The binder, an antibody Fv, covers a surface of loops and flanking helices on a TraR/DksA family transcriptional regulator from Pseudomonas. The patch is rich in acidic side chains, with hydrophobic residues among them and arginines on one helix.

Target sequence: MTPQQLIDQPDDQYMGPEQTSFFRDLLLSQRRDAIARIETLRGDMAGLEKAADEVDVALNEQERQGLLSGIDRENQNLRDIKLALDAIDSDEYGWCAETGEKIGLPRLLSNPRSLLTVEAKQRRETQARHQRAA

Starting antibody: VH: QVQLVQSGAEVKKPGASVKVSCKASGYNFVLMDFNWVRQAPRQGLEWMGMILPLEGETRYAQKFKDRVTMTRDTSTSTVYMELSSLRSEDTAVYYCARIVKLGPTRPDKRYWGQGTLVTVSS VL: DIVMTQTPLSLSVTPGQPASISCRSSESLVHKDGGNDLYWYLHKPGQPPQLLIYLASYRASGVPDRFSGSGSGTDFTLKISRVEAEDVGVYYCMQLLQVPLTFGGGTKVEIK

Co-folded model of the target and the binder:
């Protein structure tokens, strides 16, 4: 099934068995890719440690922090993927966790880990910025 | 199956606070919204606010904004509603509930707790 | 805030007779997806509220077919074709279009 075939389905097939199977496969593919990226970053970290005697300590520390940040980002992606897969298993996927509105196929095709509508996500990001500033 | 079990009845004096718990059993605690709705004697149903445990984000009705705090504990799958500066008109049954928009193709996933009677007496 | 107005405030009905409850909202409840975000609940003493009708006209799982909902925009109606003893309680309409969620004032249904 192609993304265009999925979008062309009638509204009454939203998150039926075919659509949920499509997104499960997409999420599993993204999980594999995230795991592979983490392994690459861990390998780069190991290579950096072996070269420590040959490189300025401050430059090694800067590169190490960048690799750790990348690993942290990919681990967050994995947690989001797990939550999305859990939502598929409990028949909650595709509806906003906050409001119950449809997330929509275009948003899910571009970011299948989405558990909120765009509006709900933006509201939470604004709240988070205000809490950090306080 | 998801069940919402609330803490027991409470009697409080004016000016005190009450904290009602709502424990969810089953999967998906972080994916489940929790709404708090109350009913005072001879009054209608009144929405107080909601919490989504994913990041603990809350929305409160303006009437309660300065007195209500909703929190969650993901390790026990429990949400809490705390109402401070209690008055006699806060005497009510307090319900936790999942209230979401439904649609023709969406499964019926609505749950209500059994209710918690809070009595505020001078 | 969307104000929900129910009429009548109470009904006293002979068993087996029909009942009709009206709900009017201060703003249209039509969501941009075309659906009416209007819900009907029955609240019986000692029990949590029970959903009867969602999106103005769909019966929730397990609700008898003597209950029907209709209306759109700002005017909605719940009908009970034949009132039975177990239908006694207070009926509420509720909108879910926007926060804060708001309920109508309730309609108490009693048996004569």
């Amino acid at each position: 099934m192609t993304p265009q075939q999925l979008i062309d389905q009638p509204d009454d097939q939203y998150m039926g068995p075919e659509q949920t199977s499509f997104f499960r496969d997409l999420l599993l593919s993204q999980r594999r890719d995230a795991i592979a990226r983490i392994e690459t970053l861990r390998g780069d970290m190991a290579g950096l440690e072996k070269a420590a005697d040959e490189v300025d300590v401050a430059l090694n520390e800067q590169e190490r922090q960048g690799l750790l940040s990348g690993i942290d980002r990919e681990n967050q992606n994995l947690r989001d993927i797990k939550l999305a897969l859990d939502a598929i298993d409990s028949d909650e996927y595709g509806w906003c966790a906050e409001t119950g509105e449809k997330i929509g196929l275009p948003r899910l095709l571009s970011n299948p880990r989405s558990l909120l509508t765009v509006e709900a996500k933006q509201r939470r990001e604004t709240q988070a910025r205000h809490q950090r500033a306080a | 199956q998801v069940q919402l079990v609330q803490s027991g009845a409470e009697v409080k004096k004016p000016g005190a606070s009450v904290k009602v718990s709502c424990k969810a059993s089953g999967y998906n605690f972080v994916l489940m919204d929790f709404n708090w709705v109350r009913q005072a004697p001879r009054q209608g149903l009144e929405w107080m606010g909601m919490i989504l445990p994913l990041e603990g984000e809350t929305r409160y009705a303006q009437k309660f904004k300065d007195r209500v705090t909703m929190t969650r504990d993901t390790s026990t799958s429990t949400v809490y509603m705390e109402l401070s500066s209690l008055r006699s008109e806060d005497t009510a049954v307090y319900y936790c509930a999942r209230i979401v928009k439904l649609g023709p193709t969406r499964p019926d996933k609505r749950y209500w707790g059994q209710g918690t009677l809070v009595t505020v007496s001078s | 805030d969307i104000v929900m107005t129910q009429t009548p405030l109470s009904l006293s009905v002979t068993p087996g007779q029909p009942a009709s409850i009206s709900c009017r909202s201060s703003e249209s409840l039509v969501h941009k997806d075309g659906g009416n975000d209007l819900y009907w609940y029955l609240h019986k003493p000692g029990q949590p509220p029970q959903l009867l009708i969602y999106l103005a006209s769909y019966r929730a799982s397990g609700v008898p077919d003597r209950f029907s909902g209709s209306g759109s925009g700002t005017d909605f109606t719940l009908k009970i074709s034949r009132v039975e003893a177990e239908d006694v309680g207070v009926y509420y309409c509720m909108q879910l279009l926007q926060v804060p969620l708001t309920f109508g004032g309730g309609t108490k249904v009693e048996i004569k």

Nothing here is measured in the laboratory: the structures and all effects on binding are computed predictions. Residues are numbered sequentially along each chain, not by an antibody scheme. Each candidate makes one swap in the current lead, the best design so far, and is compared with it.

## Heavy-chain Gly103

What does serine in place of heavy-chain Gly103, in CDR-H3, do?

It brings a predicted gain, and this candidate becomes the current lead. Glycine has no steady contact with the target, whereas serine rests against target Trp95, and heavy-chain Val100 now meets target Thr99. A small side chain may add contact while restraining a flexible loop.

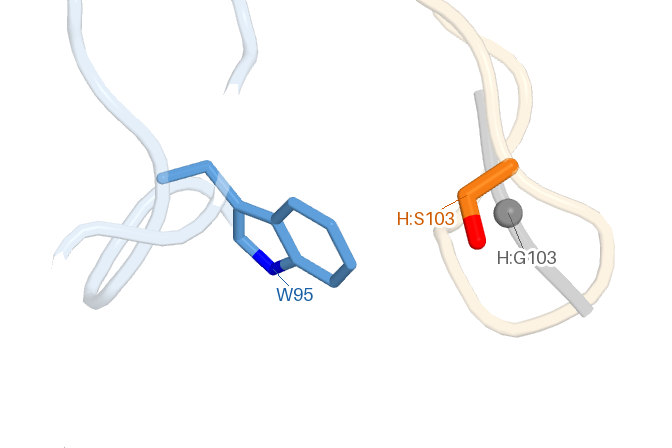
Serine (orange) in place of heavy-chain Gly103 (gray), with target Trp95 (blue). Each close-up shows one of several predicted models, with close polar atoms joined by dashes; some don't hold up in repeat predictions, and the text doesn't count them.

## Heavy-chain Arg106

How does leucine fare in place of heavy-chain Arg106, in CDR-H3?

The swap is predicted to be very harmful and is dropped. Arginine forms a salt bridge with target Glu92, lies against target Trp95 and hydrogen-bonds to the backbone of target Gly100. The candidate cannot be placed reliably on the target, plausibly because leucine offers neither charge nor side-chain hydrogen bonds.

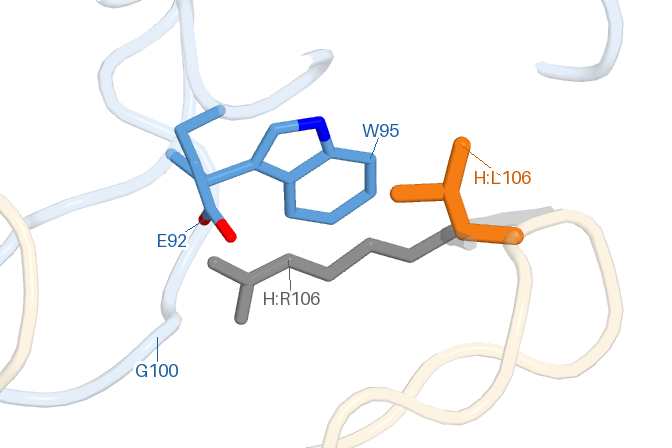
Leucine in place of heavy-chain Arg106, overlaid on the earlier design's pose, with target Glu92, Trp95 and Gly100.

## Heavy-chain Val30

What comes of leucine in place of heavy-chain Val30, in CDR-H1?

Predicted binding is about the same, so valine stays. Either side chain makes hydrophobic contact with target Leu83. Elsewhere, heavy-chain Met50 loses touch with target Glu98, at no evident cost.

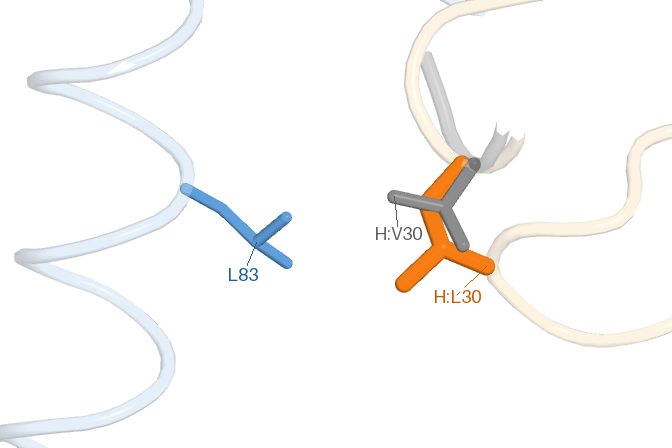
Leucine in place of heavy-chain Val30, with target Leu83.

## Heavy-chain Leu52

What happens with lysine in place of heavy-chain Leu52, in CDR-H2?

A large predicted loss follows, and the current lead stands. Leucine nestles against target Ala97, Glu98 and Arg124, while the lysine candidate has no dependable bound structure. Despite the nearby glutamate, a charge may be costly to bury here, especially beside an arginine.

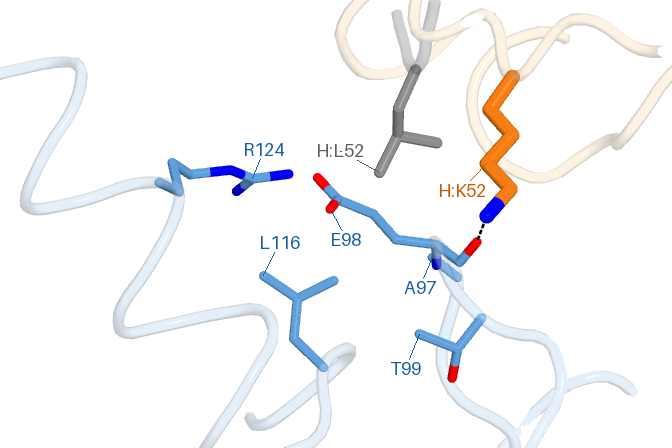
Lysine in place of heavy-chain Leu52, with target Ala97, Glu98, Thr99, Leu116 and Arg124.

## Heavy-chain Arg98

What is the effect of isoleucine in place of heavy-chain Arg98, in CDR-H3?

It is predicted to be strongly harmful, so arginine is kept. Arginine makes a salt bridge with target Glu92, which a short hydrophobic side chain cannot supply. That is the likely cause, though the candidate's position on the target is too uncertain to show new contacts.

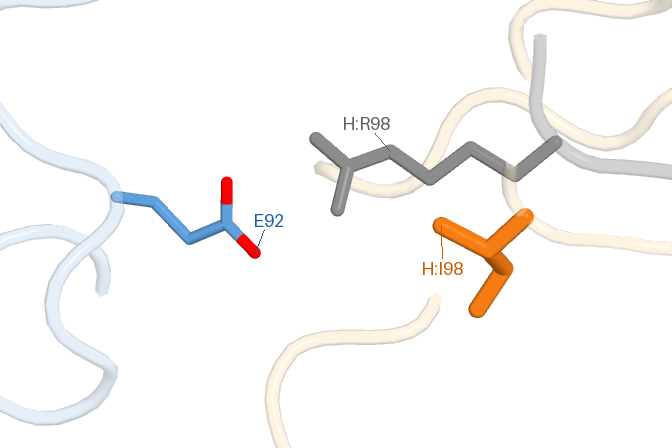
Isoleucine in place of heavy-chain Arg98, with target Glu92.

## Heavy-chain Arg106 again

How about tryptophan in place of heavy-chain Arg106?

The predicted loss is large, and the swap is set aside. No trustworthy bound arrangement emerges. Tryptophan could in principle lie against target Trp95, but it cannot reproduce arginine's salt bridge with target Glu92. Together with the leucine result, this suggests that hydrophobic bulk is no substitute for the charged group.

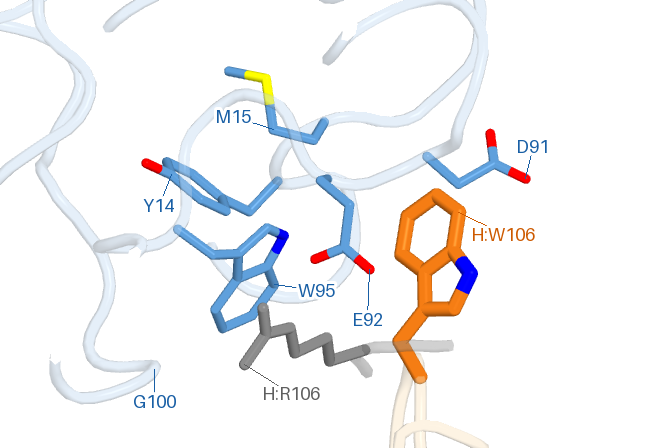
Tryptophan in place of heavy-chain Arg106, overlaid on the earlier design's pose, with target residues including Asp91, Glu92, Trp95 and Gly100.

## Heavy-chain Glu55

What does aspartate do in place of heavy-chain Glu55, in CDR-H2?

This swap is predicted to be very helpful and joins Ser103 in the current lead. Both acids form a salt bridge with target Arg124, but aspartate also fits closely against that residue. Being one methylene shorter, it may hold the same charge pair more snugly, with less flexibility to give up on binding.

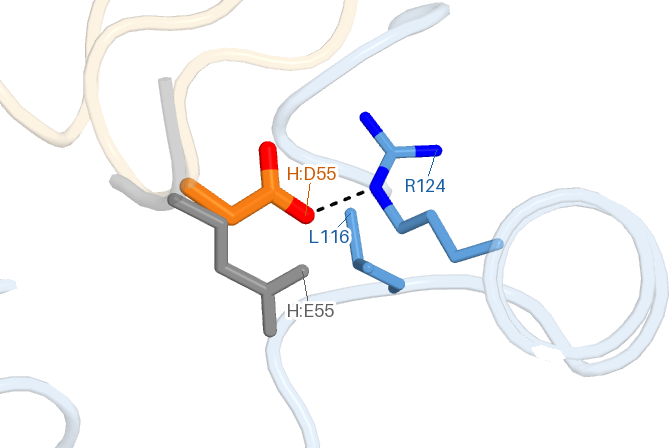
Aspartate in place of heavy-chain Glu55, with target Leu116 and Arg124.

## Heavy-chain Tyr27

What follows from phenylalanine in place of heavy-chain Tyr27, in CDR-H1?

The swap is predicted to be harmless, but offers no advantage and is not kept. Removing the hydroxyl removes a hydrogen bond to target Glu92, while the ring stays against that residue. The bond therefore seems to contribute little.

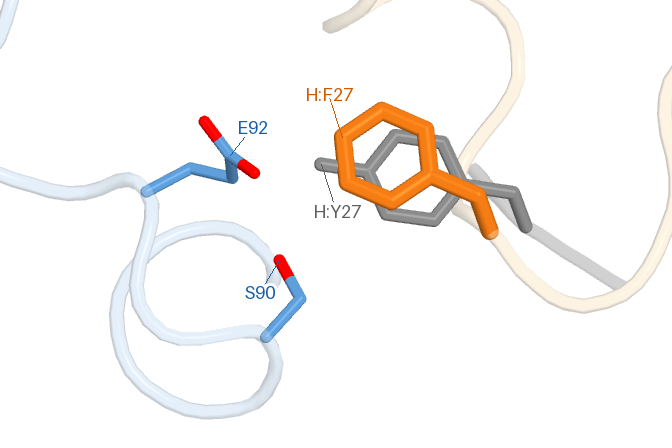
Phenylalanine in place of heavy-chain Tyr27, with target Ser90 and Glu92.

## Heavy-chain Val30 again

How does isoleucine do in place of heavy-chain Val30?

There is neither a predicted gain nor a loss, and valine remains. In the current lead, valine only grazes target Leu83, and isoleucine does likewise. A new contact between heavy-chain Leu54 and target Leu116 makes no apparent difference.

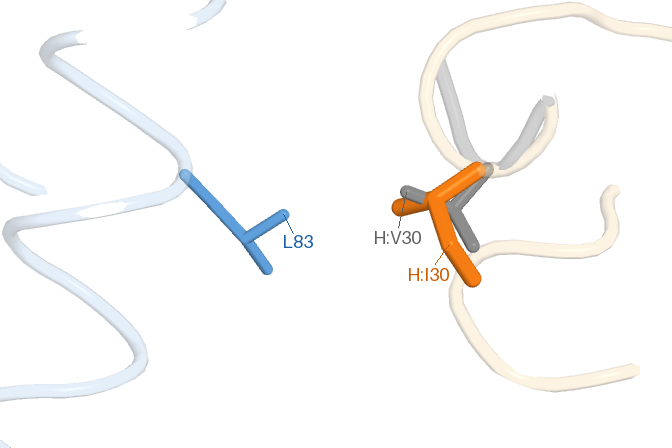
Isoleucine in place of heavy-chain Val30, with target Leu83.

## Heavy-chain Leu52 again

What about valine in place of heavy-chain Leu52?

Valine is predicted to be harmless, though no better, so leucine stays. The smaller hydrophobic side chain still reaches target Ala97 and Glu98, which may be all this position needs. Heavy-chain Leu31 and Leu54 pick up contacts with target Glu92 and Leu116, respectively, while heavy-chain Lys101 loses its contact with target Gly100.

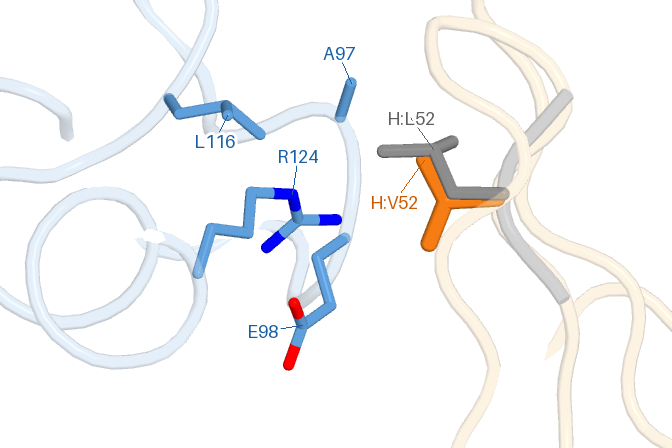
Valine in place of heavy-chain Leu52, with target Ala97, Glu98, Leu116 and Arg124.

## Light-chain Lys32

What results from histidine in place of light-chain Lys32, in CDR-L1?

The candidate is predicted to be level with the current lead and does not replace it. Lysine's salt bridge with target Glu119 gives way to a glancing contact between histidine and target Glu101. That bridge appears dispensable, perhaps because water competes for its charges.

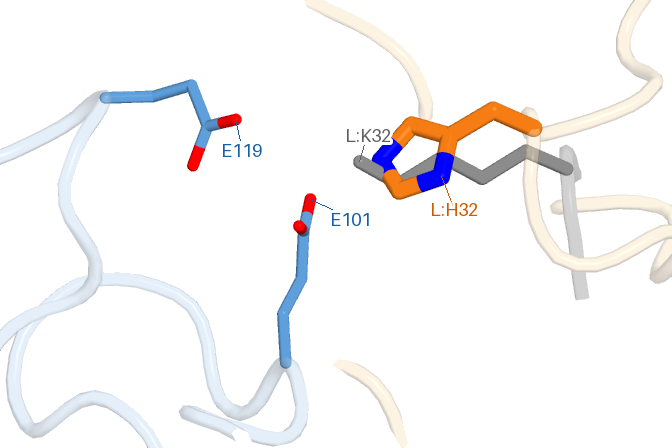
Histidine in place of light-chain Lys32, with target Glu101 and Glu119.

## Heavy-chain Leu31

How does phenylalanine fare in place of heavy-chain Leu31, in CDR-H1?

Its predicted effect is neutral, and leucine is retained. Leucine sits against target Ala87, and the larger ring also reaches target Asp86 and Glu92. Heavy-chain Tyr27 gains a hydrogen bond to the backbone of target Ser90, and heavy-chain Leu54 meets target Leu83. However, heavy-chain Arg59 and Lys109 lose their packing against target Arg123 and Glu92, respectively, so the changes may cancel.

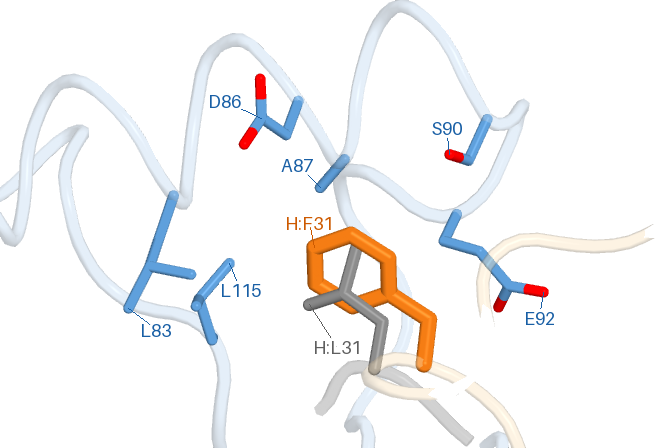
Phenylalanine in place of heavy-chain Leu31, with target residues including Asp86, Ala87 and Glu92.

## Heavy-chain Asn28

What does histidine do in place of heavy-chain Asn28, in CDR-H1?

Predicted binding hardly moves, so the swap is not carried forward. Asparagine just brushes target Asp86, whereas histidine leans on it and forms a hydrogen bond. Heavy-chain Leu31 also reaches that aspartate, and heavy-chain Tyr27 hydrogen-bonds to the backbone of target Ser90. These added contacts leave the unchanged result unexplained.

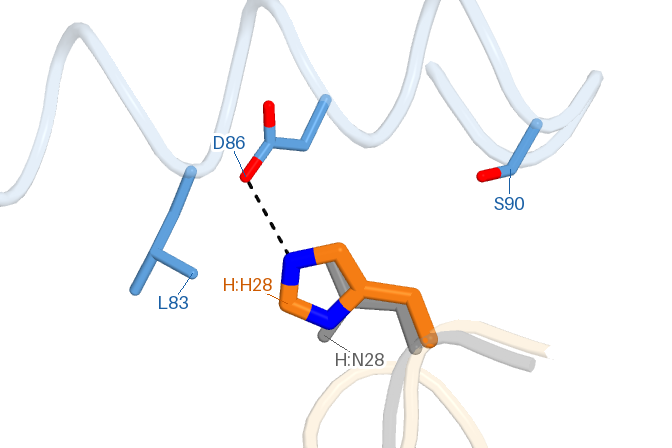
Histidine in place of heavy-chain Asn28, with target Leu83, Asp86 and Ser90.

## A ring at heavy-chain Leu52

What happens with tyrosine in place of heavy-chain Leu52?

The result is a large predicted loss, leaving the current lead unchanged. Tyrosine keeps leucine's contact with target Ala97 but loses that with target Glu98, suggesting that the ring is too bulky to settle here. New contacts from heavy-chain Leu31 to target Asp86 and from heavy-chain Lys109 to target Asp91 do not compensate.

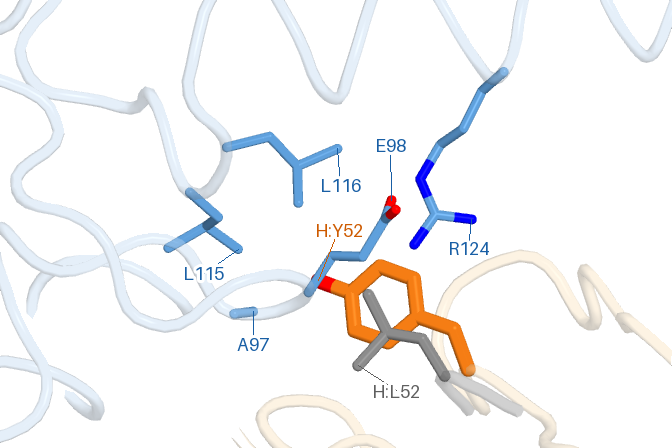
Tyrosine in place of heavy-chain Leu52, with target Ala97, Glu98, Leu115, Leu116 and Arg124.

## A charge at heavy-chain Leu52

How does lysine fare in place of heavy-chain Leu52, now that the same loop carries Asp55?

Once more it is predicted to be very harmful and is discarded. Leucine contacts target Ala97 and Glu98, but with lysine no convincing complex emerges. The same outcome in both backgrounds suggests that the position itself suits a long, charged side chain poorly.

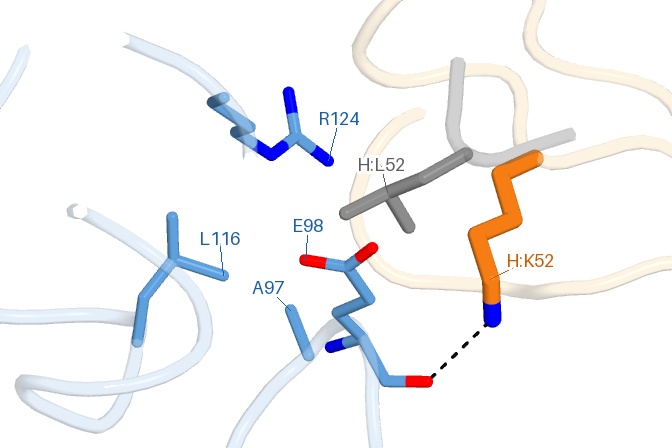
Lysine in place of heavy-chain Leu52, with target Ala97, Glu98, Leu116 and Arg124.

## Heavy-chain Asp33

What comes of asparagine in place of heavy-chain Asp33, in CDR-H1?

A predicted gain makes this candidate the current lead. Aspartate only skims target Ala97 and Glu98, while asparagine hydrogen-bonds to the backbone of that glutamate. The amide supplies a hydrogen-bond donor and probably eases repulsion from the acidic loop. Heavy-chain Tyr27 also gains a hydrogen bond to the backbone of target Ser90, and heavy-chain Leu31 meets target Glu92 and Leu115.

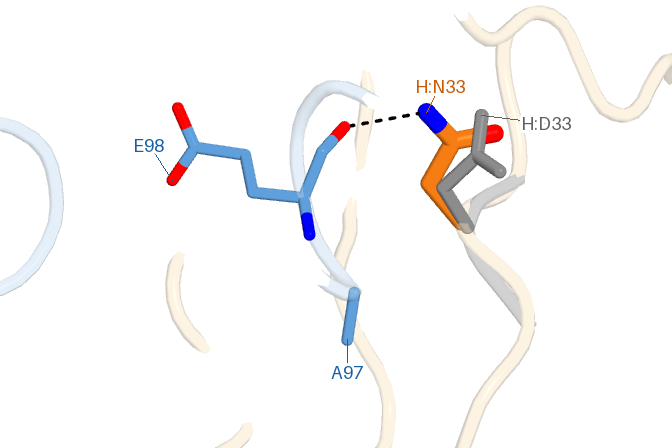
Asparagine in place of heavy-chain Asp33, with target Ala97 and Glu98.

## The resulting design

The best design overall carries heavy-chain Asn33, Asp55 and Ser103, for a large predicted gain over the start.

Its sequence: VH: QVQLVQSGAEVKKPGASVKVSCKASGYNFVLMNFNWVRQAPRQGLEWMGMILPLDGETRYAQKFKDRVTMTRDTSTSTVYMELSSLRSEDTAVYYCARIVKLSPTRPDKRYWGQGTLVTVSS VL: DIVMTQTPLSLSVTPGQPASISCRSSESLVHKDGGNDLYWYLHKPGQPPQLLIYLASYRASGVPDRFSGSGSGTDFTLKISRVEAEDVGVYYCMQLLQVPLTFGGGTKVEIK

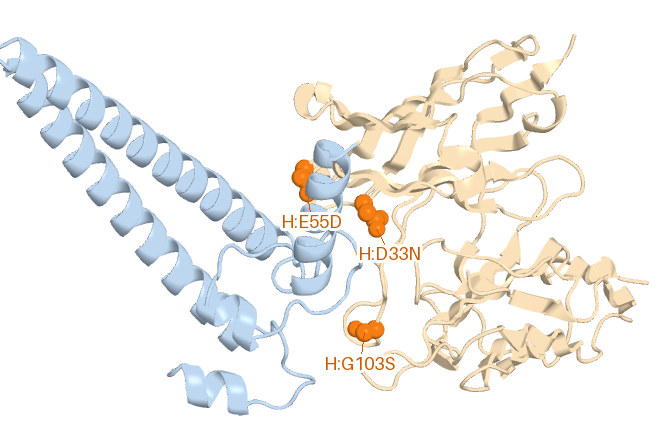
The whole final complex, with the target pale blue, the binder pale orange and the side chains that differ from the start as orange spheres.

## What does this target want from a binder?

The predictions favor positive charge facing target Glu92, supplied by heavy-chain Arg98 and Arg106 and joined in the final model by heavy-chain Lys109. Against target Ala97 and Glu98, they favor a compact hydrophobic side chain, leucine or valine, at heavy-chain position 52, and a neutral amide over an acid at heavy-chain position 33. Opposite target Arg124, they prefer the shorter acid at heavy-chain position 55. Serine is favored over glycine at heavy-chain position 103, although its contact with target Trp95 is not evident in the final model.

The modelled interface also includes a salt bridge from heavy-chain Arg59 to target Glu98, a backbone hydrogen bond between heavy-chain Lys101 and target Thr99, and a hydrogen bond from light-chain His31 to target Glu101, none of them tested by a swap. Heavy-chain positions 27, 28, 30 and 31 and light-chain position 32 tolerate the swaps tried, without predicted benefit even where contacts are added. What the predictions disfavor is a hydrophobic replacement for heavy-chain Arg98 or Arg106, and a positive charge or bulky ring at heavy-chain position 52.